Mutating a minibinder against an ArpU family transcriptional regulator

The target is an ArpU family transcriptional regulator from Limosilactobacillus fermentum.

Target sequence: MSGLLFKDIDRHATAWRVIKFLDRPLDHYLAMSGKNRADLKSPILDSQPKGTPSGNANENRMVNIWLAGQVVDCVALAMQHSRKQCQDVLLGQYTVDEMSNNELAEALHLSTTTFTERKQEALNEFADRFEYWITKRGLTGEVPDLHVYR

Starting binder: GFEGLTVDEAALAQIELSRQLIDIYFAIYFDPSVSPEEAERLADEYDRVYEQFKAAAEQRKRAAAQ

Modelled complex:
Amino acid sequence: MSGLLFKDIDRHATAWRVIKFLDRPLDHYLAMSGKNRADLKSPILDSQPKGTPSGNANENRMVNIWLAGQVVDCVALAMQHSRKQCQDVLLGQYTVDEMSNNELAEALHLSTTTFTERKQEALNEFADRFEYWITKRGLTGEVPDLHVYR
Amino acid sequence: GFEGLTVDEAALAQIELSRQLIDIYFAIYFDPSVSPEEAERLADEYDRVYEQFKAAAEQRKRAAAQ
């Protein structure tokens, strides 16, 4: 059985899980990582080796901070690698100065029905791209899979 | 500037500038061919584009209030 074609994925429920992830856990990961937009002035910060935790609380806290930074990077990678029409939704509603559904639908010249379908498509593409980057960066099992299966 | 743009024009500008910001972020943090000197230049460019993004977002909000 091929999982590549997303067999058994509930696309509506997946989109909802992505919405919940982007609304709350992303802010938490940003806060834990110490990353914010001002840190973009720093030269290359992206290649910290994954450390082996020793078992004391300070080292476990440092591992959690590193993991949060990796998750934020995977969010950015997923958005950057999404198709343009999906990026329009993700960047318009899930970064900063977010537009409402109505504002974004009007800007994109979409009916409410078409916009709802596009948003579900964009959120599912995000889940796909995010899982790819989580896997590629060796984080499988550290972050929940955003797909919901039937 | 973005003065005089309609709500829809400012919204599209905001989205495009957001895309530029994420592309610059990618170049700084994930492109192994980018030298420290180029990363510093890109960080300066990010700041300039971010100011444009903020201006587009403010115009969108202002036009929507009219």

All structures and binding effects here come from computation, and none has been measured.

Round 1. Is changing the binder's glutamine 14 to arginine and tyrosine 46 to methionine bad news for binding?

Prediction: Yes, binding suffers greatly. Gln14, on the first helix, hydrogen-bonds to the backbone of target Asp97 and touches Met99; Tyr46, on the second, rests against target Leu40. The variant cannot be placed reliably, and either mutation could be responsible.

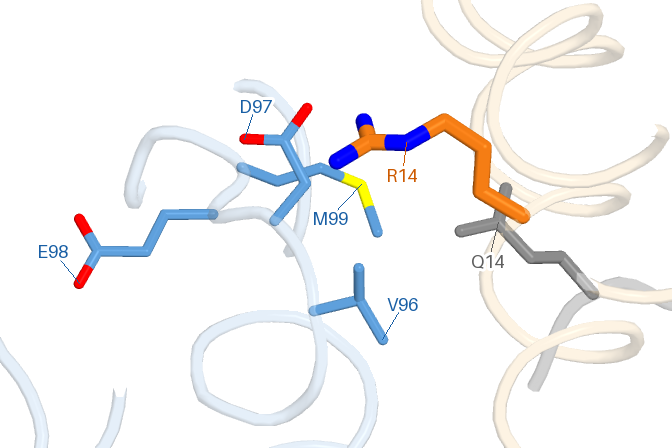
Glutamine 14 to arginine near target Asp97 and Met99, with the old side chain gray, the new orange and target residues blue. These views use one predicted model apiece and draw its polar contacts as dashes; a bond that most other predictions lack is treated as absent in the text.

Round 2. Does aspartate 8 to leucine make the binder bind better?

Prediction: No, it binds far worse. First-helix Asp8 touches target Glu106 and Ala107. Removing a negative charge beside Glu106 might seem helpful, yet no dependable complex emerges, and the contacts do not explain why.

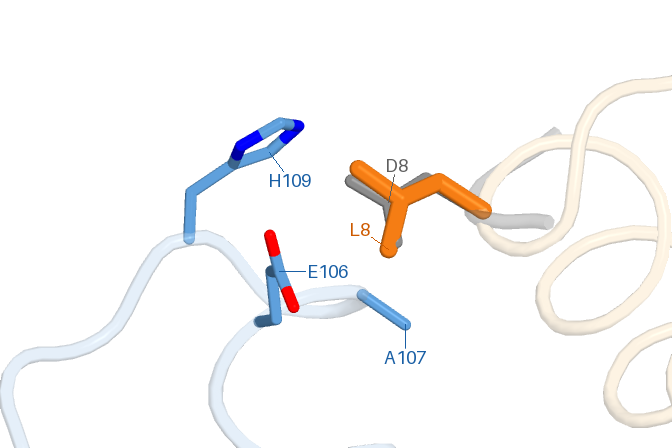
Aspartate 8 to leucine near target Glu106 and Ala107.

Round 3. Is phenylalanine 30 to tyrosine an upgrade or a downgrade for binding?

Prediction: A downgrade. Phe30, late in the first helix, lies against target Asp73 and Leu77. Tyrosine hydrogen-bonds to Asp73 and Arg137 but leaves Leu77, suggesting that nonpolar packing matters more here than added polar bonds.

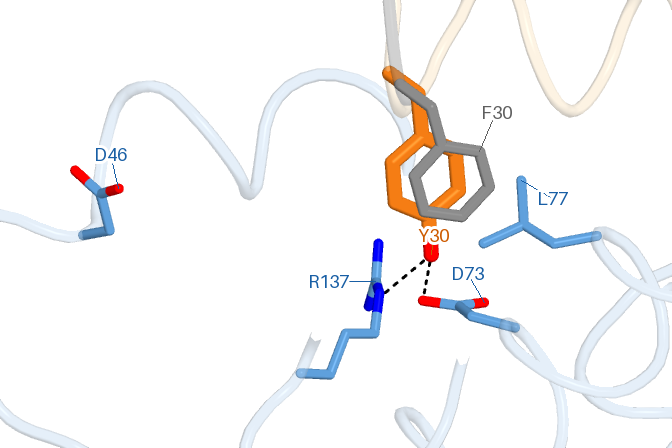
Phenylalanine 30 to tyrosine near target Asp73, Leu77 and Arg137.

Round 4. With glutamine 14 to leucine and isoleucine 15 to lysine, does the variant bind less well than the parent sequence?

Prediction: Yes, much less well, with no trustworthy placement. Leucine cannot make Gln14's hydrogen bond, and lysine brings charge to where Ile15 meets target Asp88 and Met99. Either could hurt.

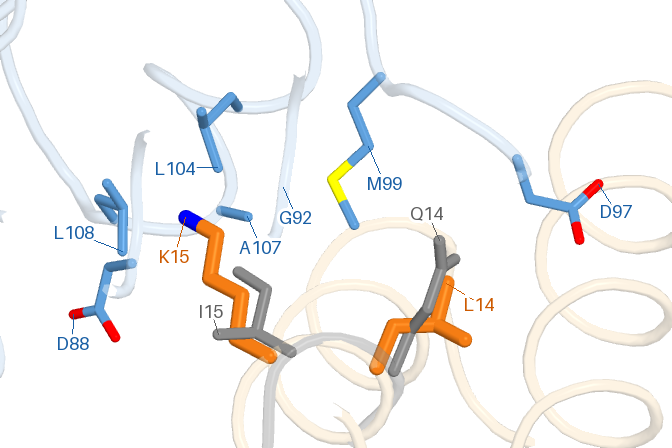
Glutamine 14 to leucine and isoleucine 15 to lysine, overlaid on the parent's pose near target Asp88, Asp97 and Met99.

Round 5. Which direction does binding move with aspartate 8 to tyrosine and lysine 61 to arginine?

Prediction: Sharply downward, leaving the complex uncertain. Second-helix Lys61 forms a salt bridge with target Asp97, which arginine could in principle keep. Round 2 casts suspicion on replacing Asp8, but the effects are not separated.

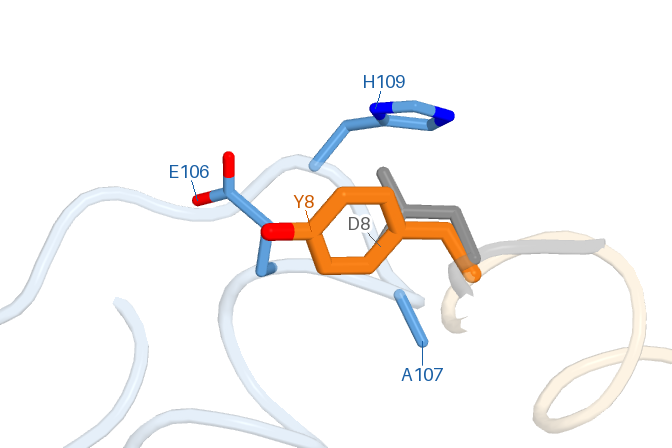
Aspartate 8 to tyrosine near target Glu106 and Ala107.

Round 6. Is arginine 19 to histidine worth making?

Prediction: Probably not; binding falls steeply. Although near the target's positive Lys84, first-helix Arg19 hydrogen-bonds to Gln87 and forms a salt bridge with Asp88. Histidine, shorter and mostly uncharged, presumably cannot do both, and no credible binding arrangement appears.

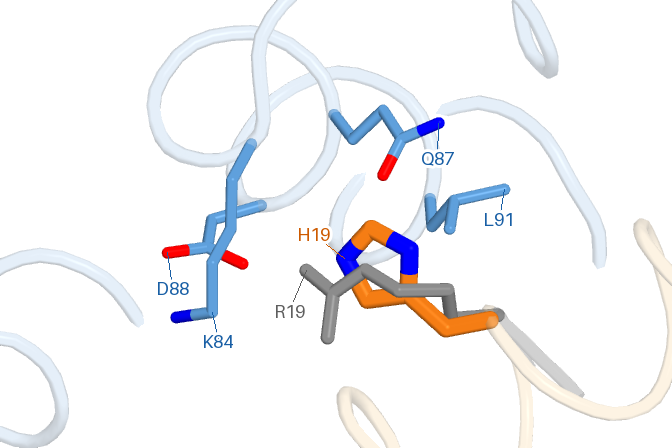
Arginine 19 to histidine, overlaid on the parent's pose near target Lys84, Gln87 and Asp88.

Round 7. Is isoleucine 28 to valine bad news for binding?

Prediction: Yes, binding suffers. First-helix Ile28 only grazes target Leu40, yet trimming it leaves the binder's placement in doubt. So light a contact hardly explains the loss.

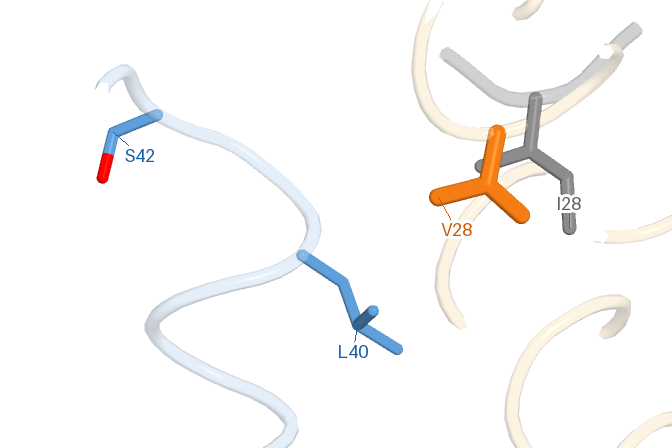
Isoleucine 28 to valine near target Leu40 and Ser42.

Round 8. Do leucine 12 to isoleucine and aspartate 47 to glutamate improve binding?

Prediction: No, it is far worse. First-helix Leu12 brushes target Ala107 and Leu108, and second-helix Asp47 brushes Lys41. Both mutations are conservative, and these faint contacts do not reveal why a convincing complex disappears.

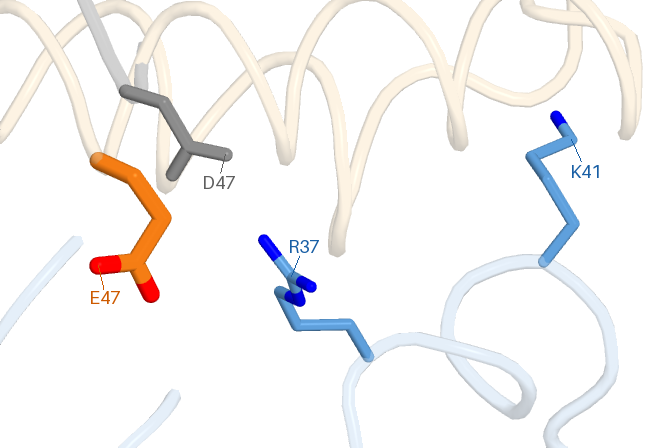
Aspartate 47 to glutamate near target Arg37 and Lys41.

Round 9. Is leucine 12 to isoleucine with isoleucine 22 to proline an upgrade or a downgrade?

Prediction: A large downgrade, without a reliable structure. Ile22 sits within the first helix against target Ala76 and Gln80. Proline tends to break helices, though Ile12, shared with round 8, may also contribute.

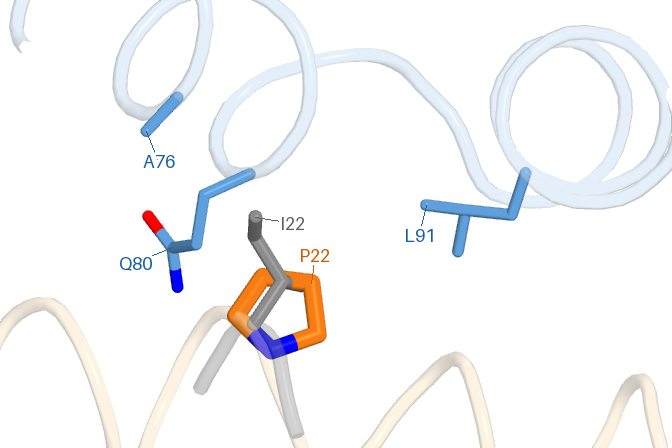
Isoleucine 22 to proline, overlaid on the parent's pose near target Ala76 and Gln80.

Round 10. Does the aspartate 8 to methionine variant bind less well than the parent sequence?

Prediction: Yes, less well. Met8 still touches target Glu106 and Ala107, and binder Tyr29 gains target Pro43, so the contacts offer no explanation. Every replacement so far removes a charge near the helix's start, where aspartate may stabilize the binder itself.

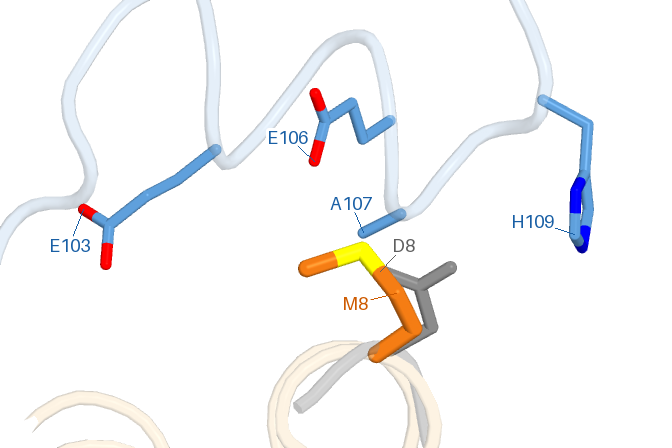
Aspartate 8 to methionine near target Glu106 and Ala107.

Round 11. Which way does binding move with aspartate 47 to tryptophan and alanine 57 to lysine?

Prediction: Far downward, with no settled placement. Second-helix Ala57 lies against target Asp97, and Asp47 is beside target Lys41. Either larger side chain could crowd the interface.

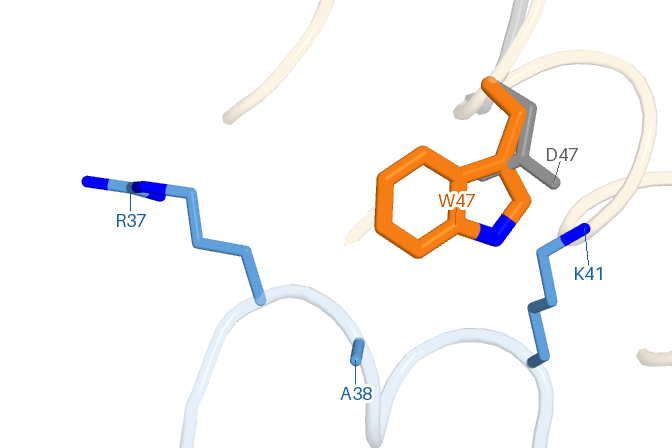
Aspartate 47 to tryptophan, overlaid on the parent's pose near target Arg37 and Lys41.

Round 12. Is phenylalanine 30 to isoleucine worth making?

Prediction: Probably, yes; binding gains greatly. Isoleucine keeps both target Asp73 and Leu77, whereas tyrosine loses Leu77, and binder Ala43 now meets target Leu40. A compact nonpolar side chain may let the helices seat better. This variant becomes the parent sequence.

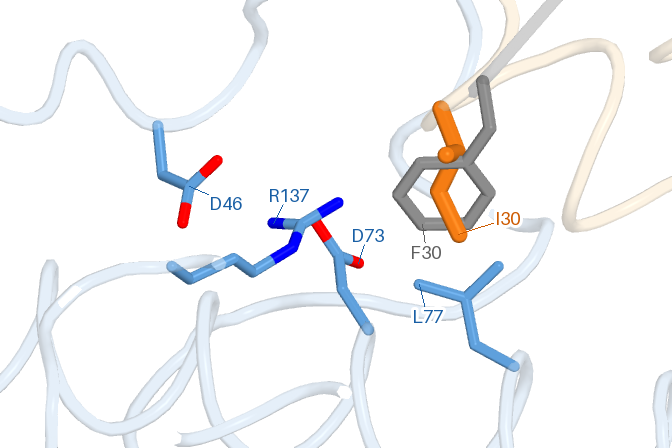
Phenylalanine 30 to isoleucine near target Asp73 and Leu77.

Round 13. Is arginine 19 to glutamate bad news for binding?

Prediction: Yes, binding suffers badly, and the complex is unresolved. Arg19 here engages target Gln87, Asp88 and Leu91. Glutamate might suit nearby Lys84 but would repel Asp88. Together with histidine, it suggests this site needs a long, positive side chain.

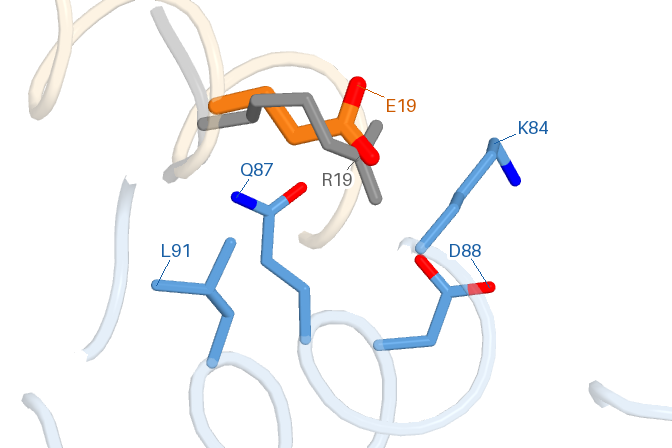
Arginine 19 to glutamate, overlaid on the parent's pose near target Lys84, Gln87 and Asp88.

Round 14. Does isoleucine 22 to valine make the binder bind better?

Prediction: Yes, binding goes up. Ile22 touches target Gln80 in this parent, while valine reaches Ala76 and Met79, although binder Ala43 loses target Leu40. The smaller side chain may nestle closer without disrupting the helix as proline would. Val22 joins Ile30 in the parent sequence.

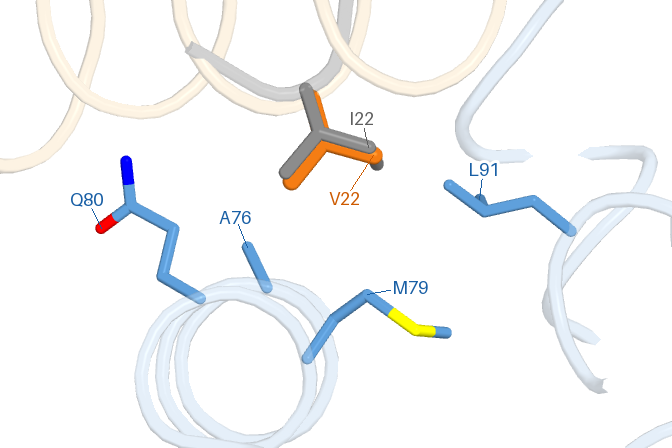
Isoleucine 22 to valine near target Ala76, Met79 and Gln80.

Round 15. Is glutamate 40 to aspartate with tyrosine 50 to glutamate an upgrade or a downgrade?

Prediction: A downgrade. Neither original second-helix residue touches the target consistently. Asp40 skims target Lys41 and Glu50 forms a salt bridge with target Arg37, but binder Val22 loses target Met79. A new salt bridge is no guarantee of gain, and neither mutation can be singled out.

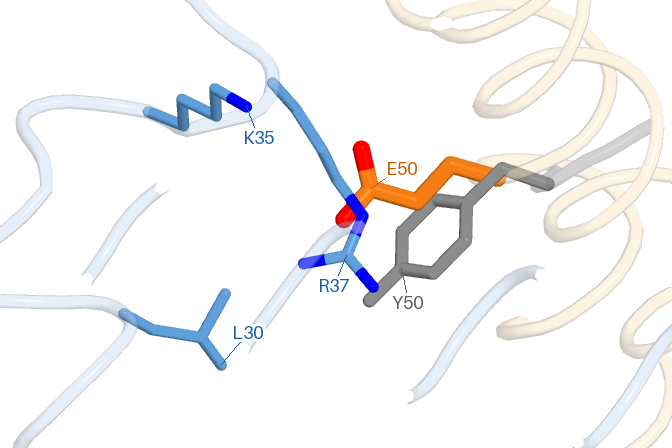
Tyrosine 50 to glutamate near target Lys35 and Arg37.

Round 16. With alanine 11 to glutamine and alanine 57 to threonine, does the variant bind less well than the parent sequence?

Prediction: Yes, far less well, with no believable placement. First-helix Ala11 abuts target Met99, and Ala57 abuts target Asp97. One or both may lack room for anything larger against this target loop.

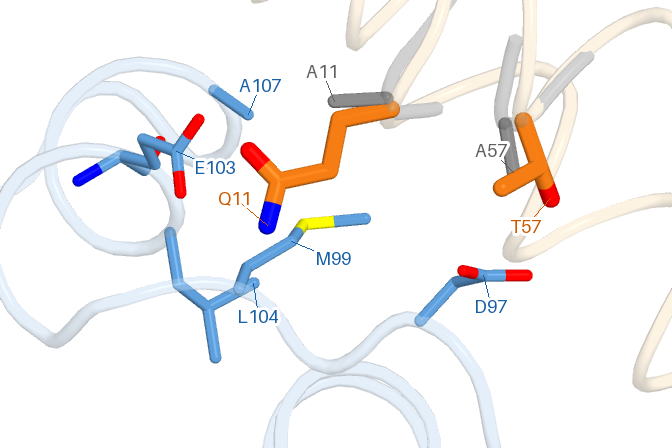
Alanine 11 to glutamine and alanine 57 to threonine, overlaid on the parent's pose near target Asp97 and Met99.

Round 17. Which direction does binding move with phenylalanine 26 to isoleucine and phenylalanine 53 to alanine?

Prediction: Upward. First-helix Ile26 keeps target Leu77 and Gln80 and adds Ala76, while second-helix Ala53 retains target Val96. Elsewhere, binder Ile15 reaches target Leu91, Ser18 hydrogen-bonds to target Thr95, and Asp44 forms a salt bridge with target Lys41. Binder Arg60 loses its hydrogen bond to target Asp97's backbone, and Lys61 its packing there. Shedding bulk may improve the fit, though the credit cannot be divided. Both mutations enter the parent sequence.

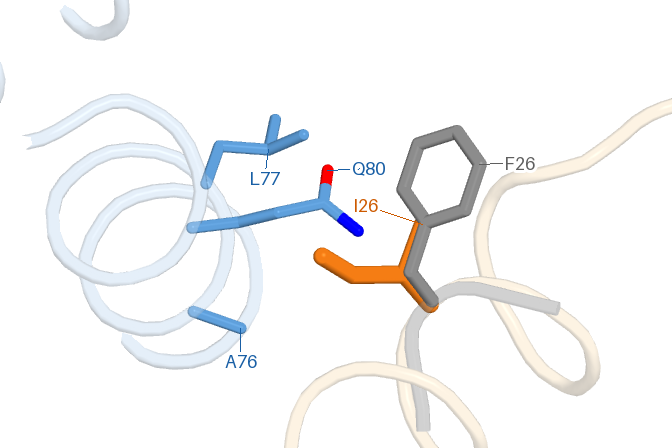
Phenylalanine 26 to isoleucine near target Ala76, Leu77 and Gln80.

Round 18. Is isoleucine 15 to phenylalanine worth making?

Prediction: Probably not; binding drops heavily, and no dependable complex remains. Ile15 fits among target Asp88, Leu91 and Met99. That space may be too tight for a ring and, judging tentatively from round 4, unsuited to lysine.

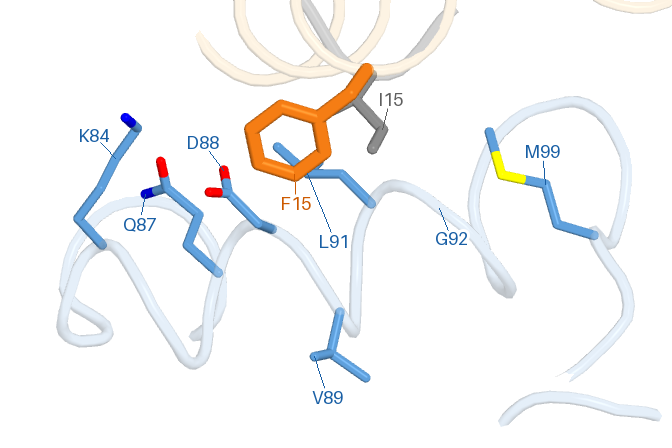
Isoleucine 15 to phenylalanine, overlaid on the parent's pose near target Asp88, Leu91 and Met99.

The best design comes from round 17 and carries Val22, Ile26, Ile30 and Ala53. Its interface is modelled with confidence, and it is predicted to bind far better than the starting binder.

Final binder: GFEGLTVDEAALAQIELSRQLVDIYIAIYIDPSVSPEEAERLADEYDRVYEQAKAAAEQRKRAAAQ

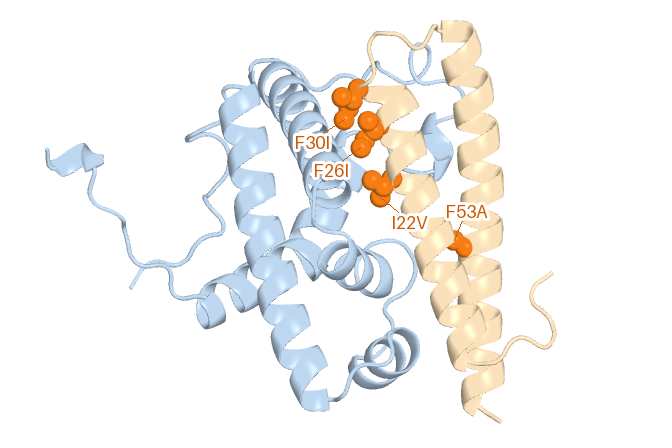
The final complex, with the target pale blue, the binder pale orange and side chains that differ from the start as orange spheres.

Against this target, the predictions favor compact, branched, nonpolar side chains at binder positions 22, 26 and 30, along the target helix bearing Asp73, Ala76, Leu77 and Gln80. They also favor isoleucine at 15 against target Leu91 and Met99, arginine at 19 for target Gln87 and Asp88, and, for less clear reasons, Asp8 and Ile28.

Evidence from paired mutations is weaker, but supports alanines at binder positions 11, 53 and 57 and the hydrogen-bonding Gln14, all facing the target loop from Val96 to Met99. In the final model, binder Asp23 and Tyr25 add hydrogen bonds, Asp44 and Asp47 pair with target Lys41, and Arg60 and Lys61 pair with target Asp97.

The predictions argue against aromatic rings at 15 and 30, losing the positive charge at 19, and probably proline within the first helix. Above all, they favor close nonpolar fit over simply adding hydrogen bonds or salt bridges.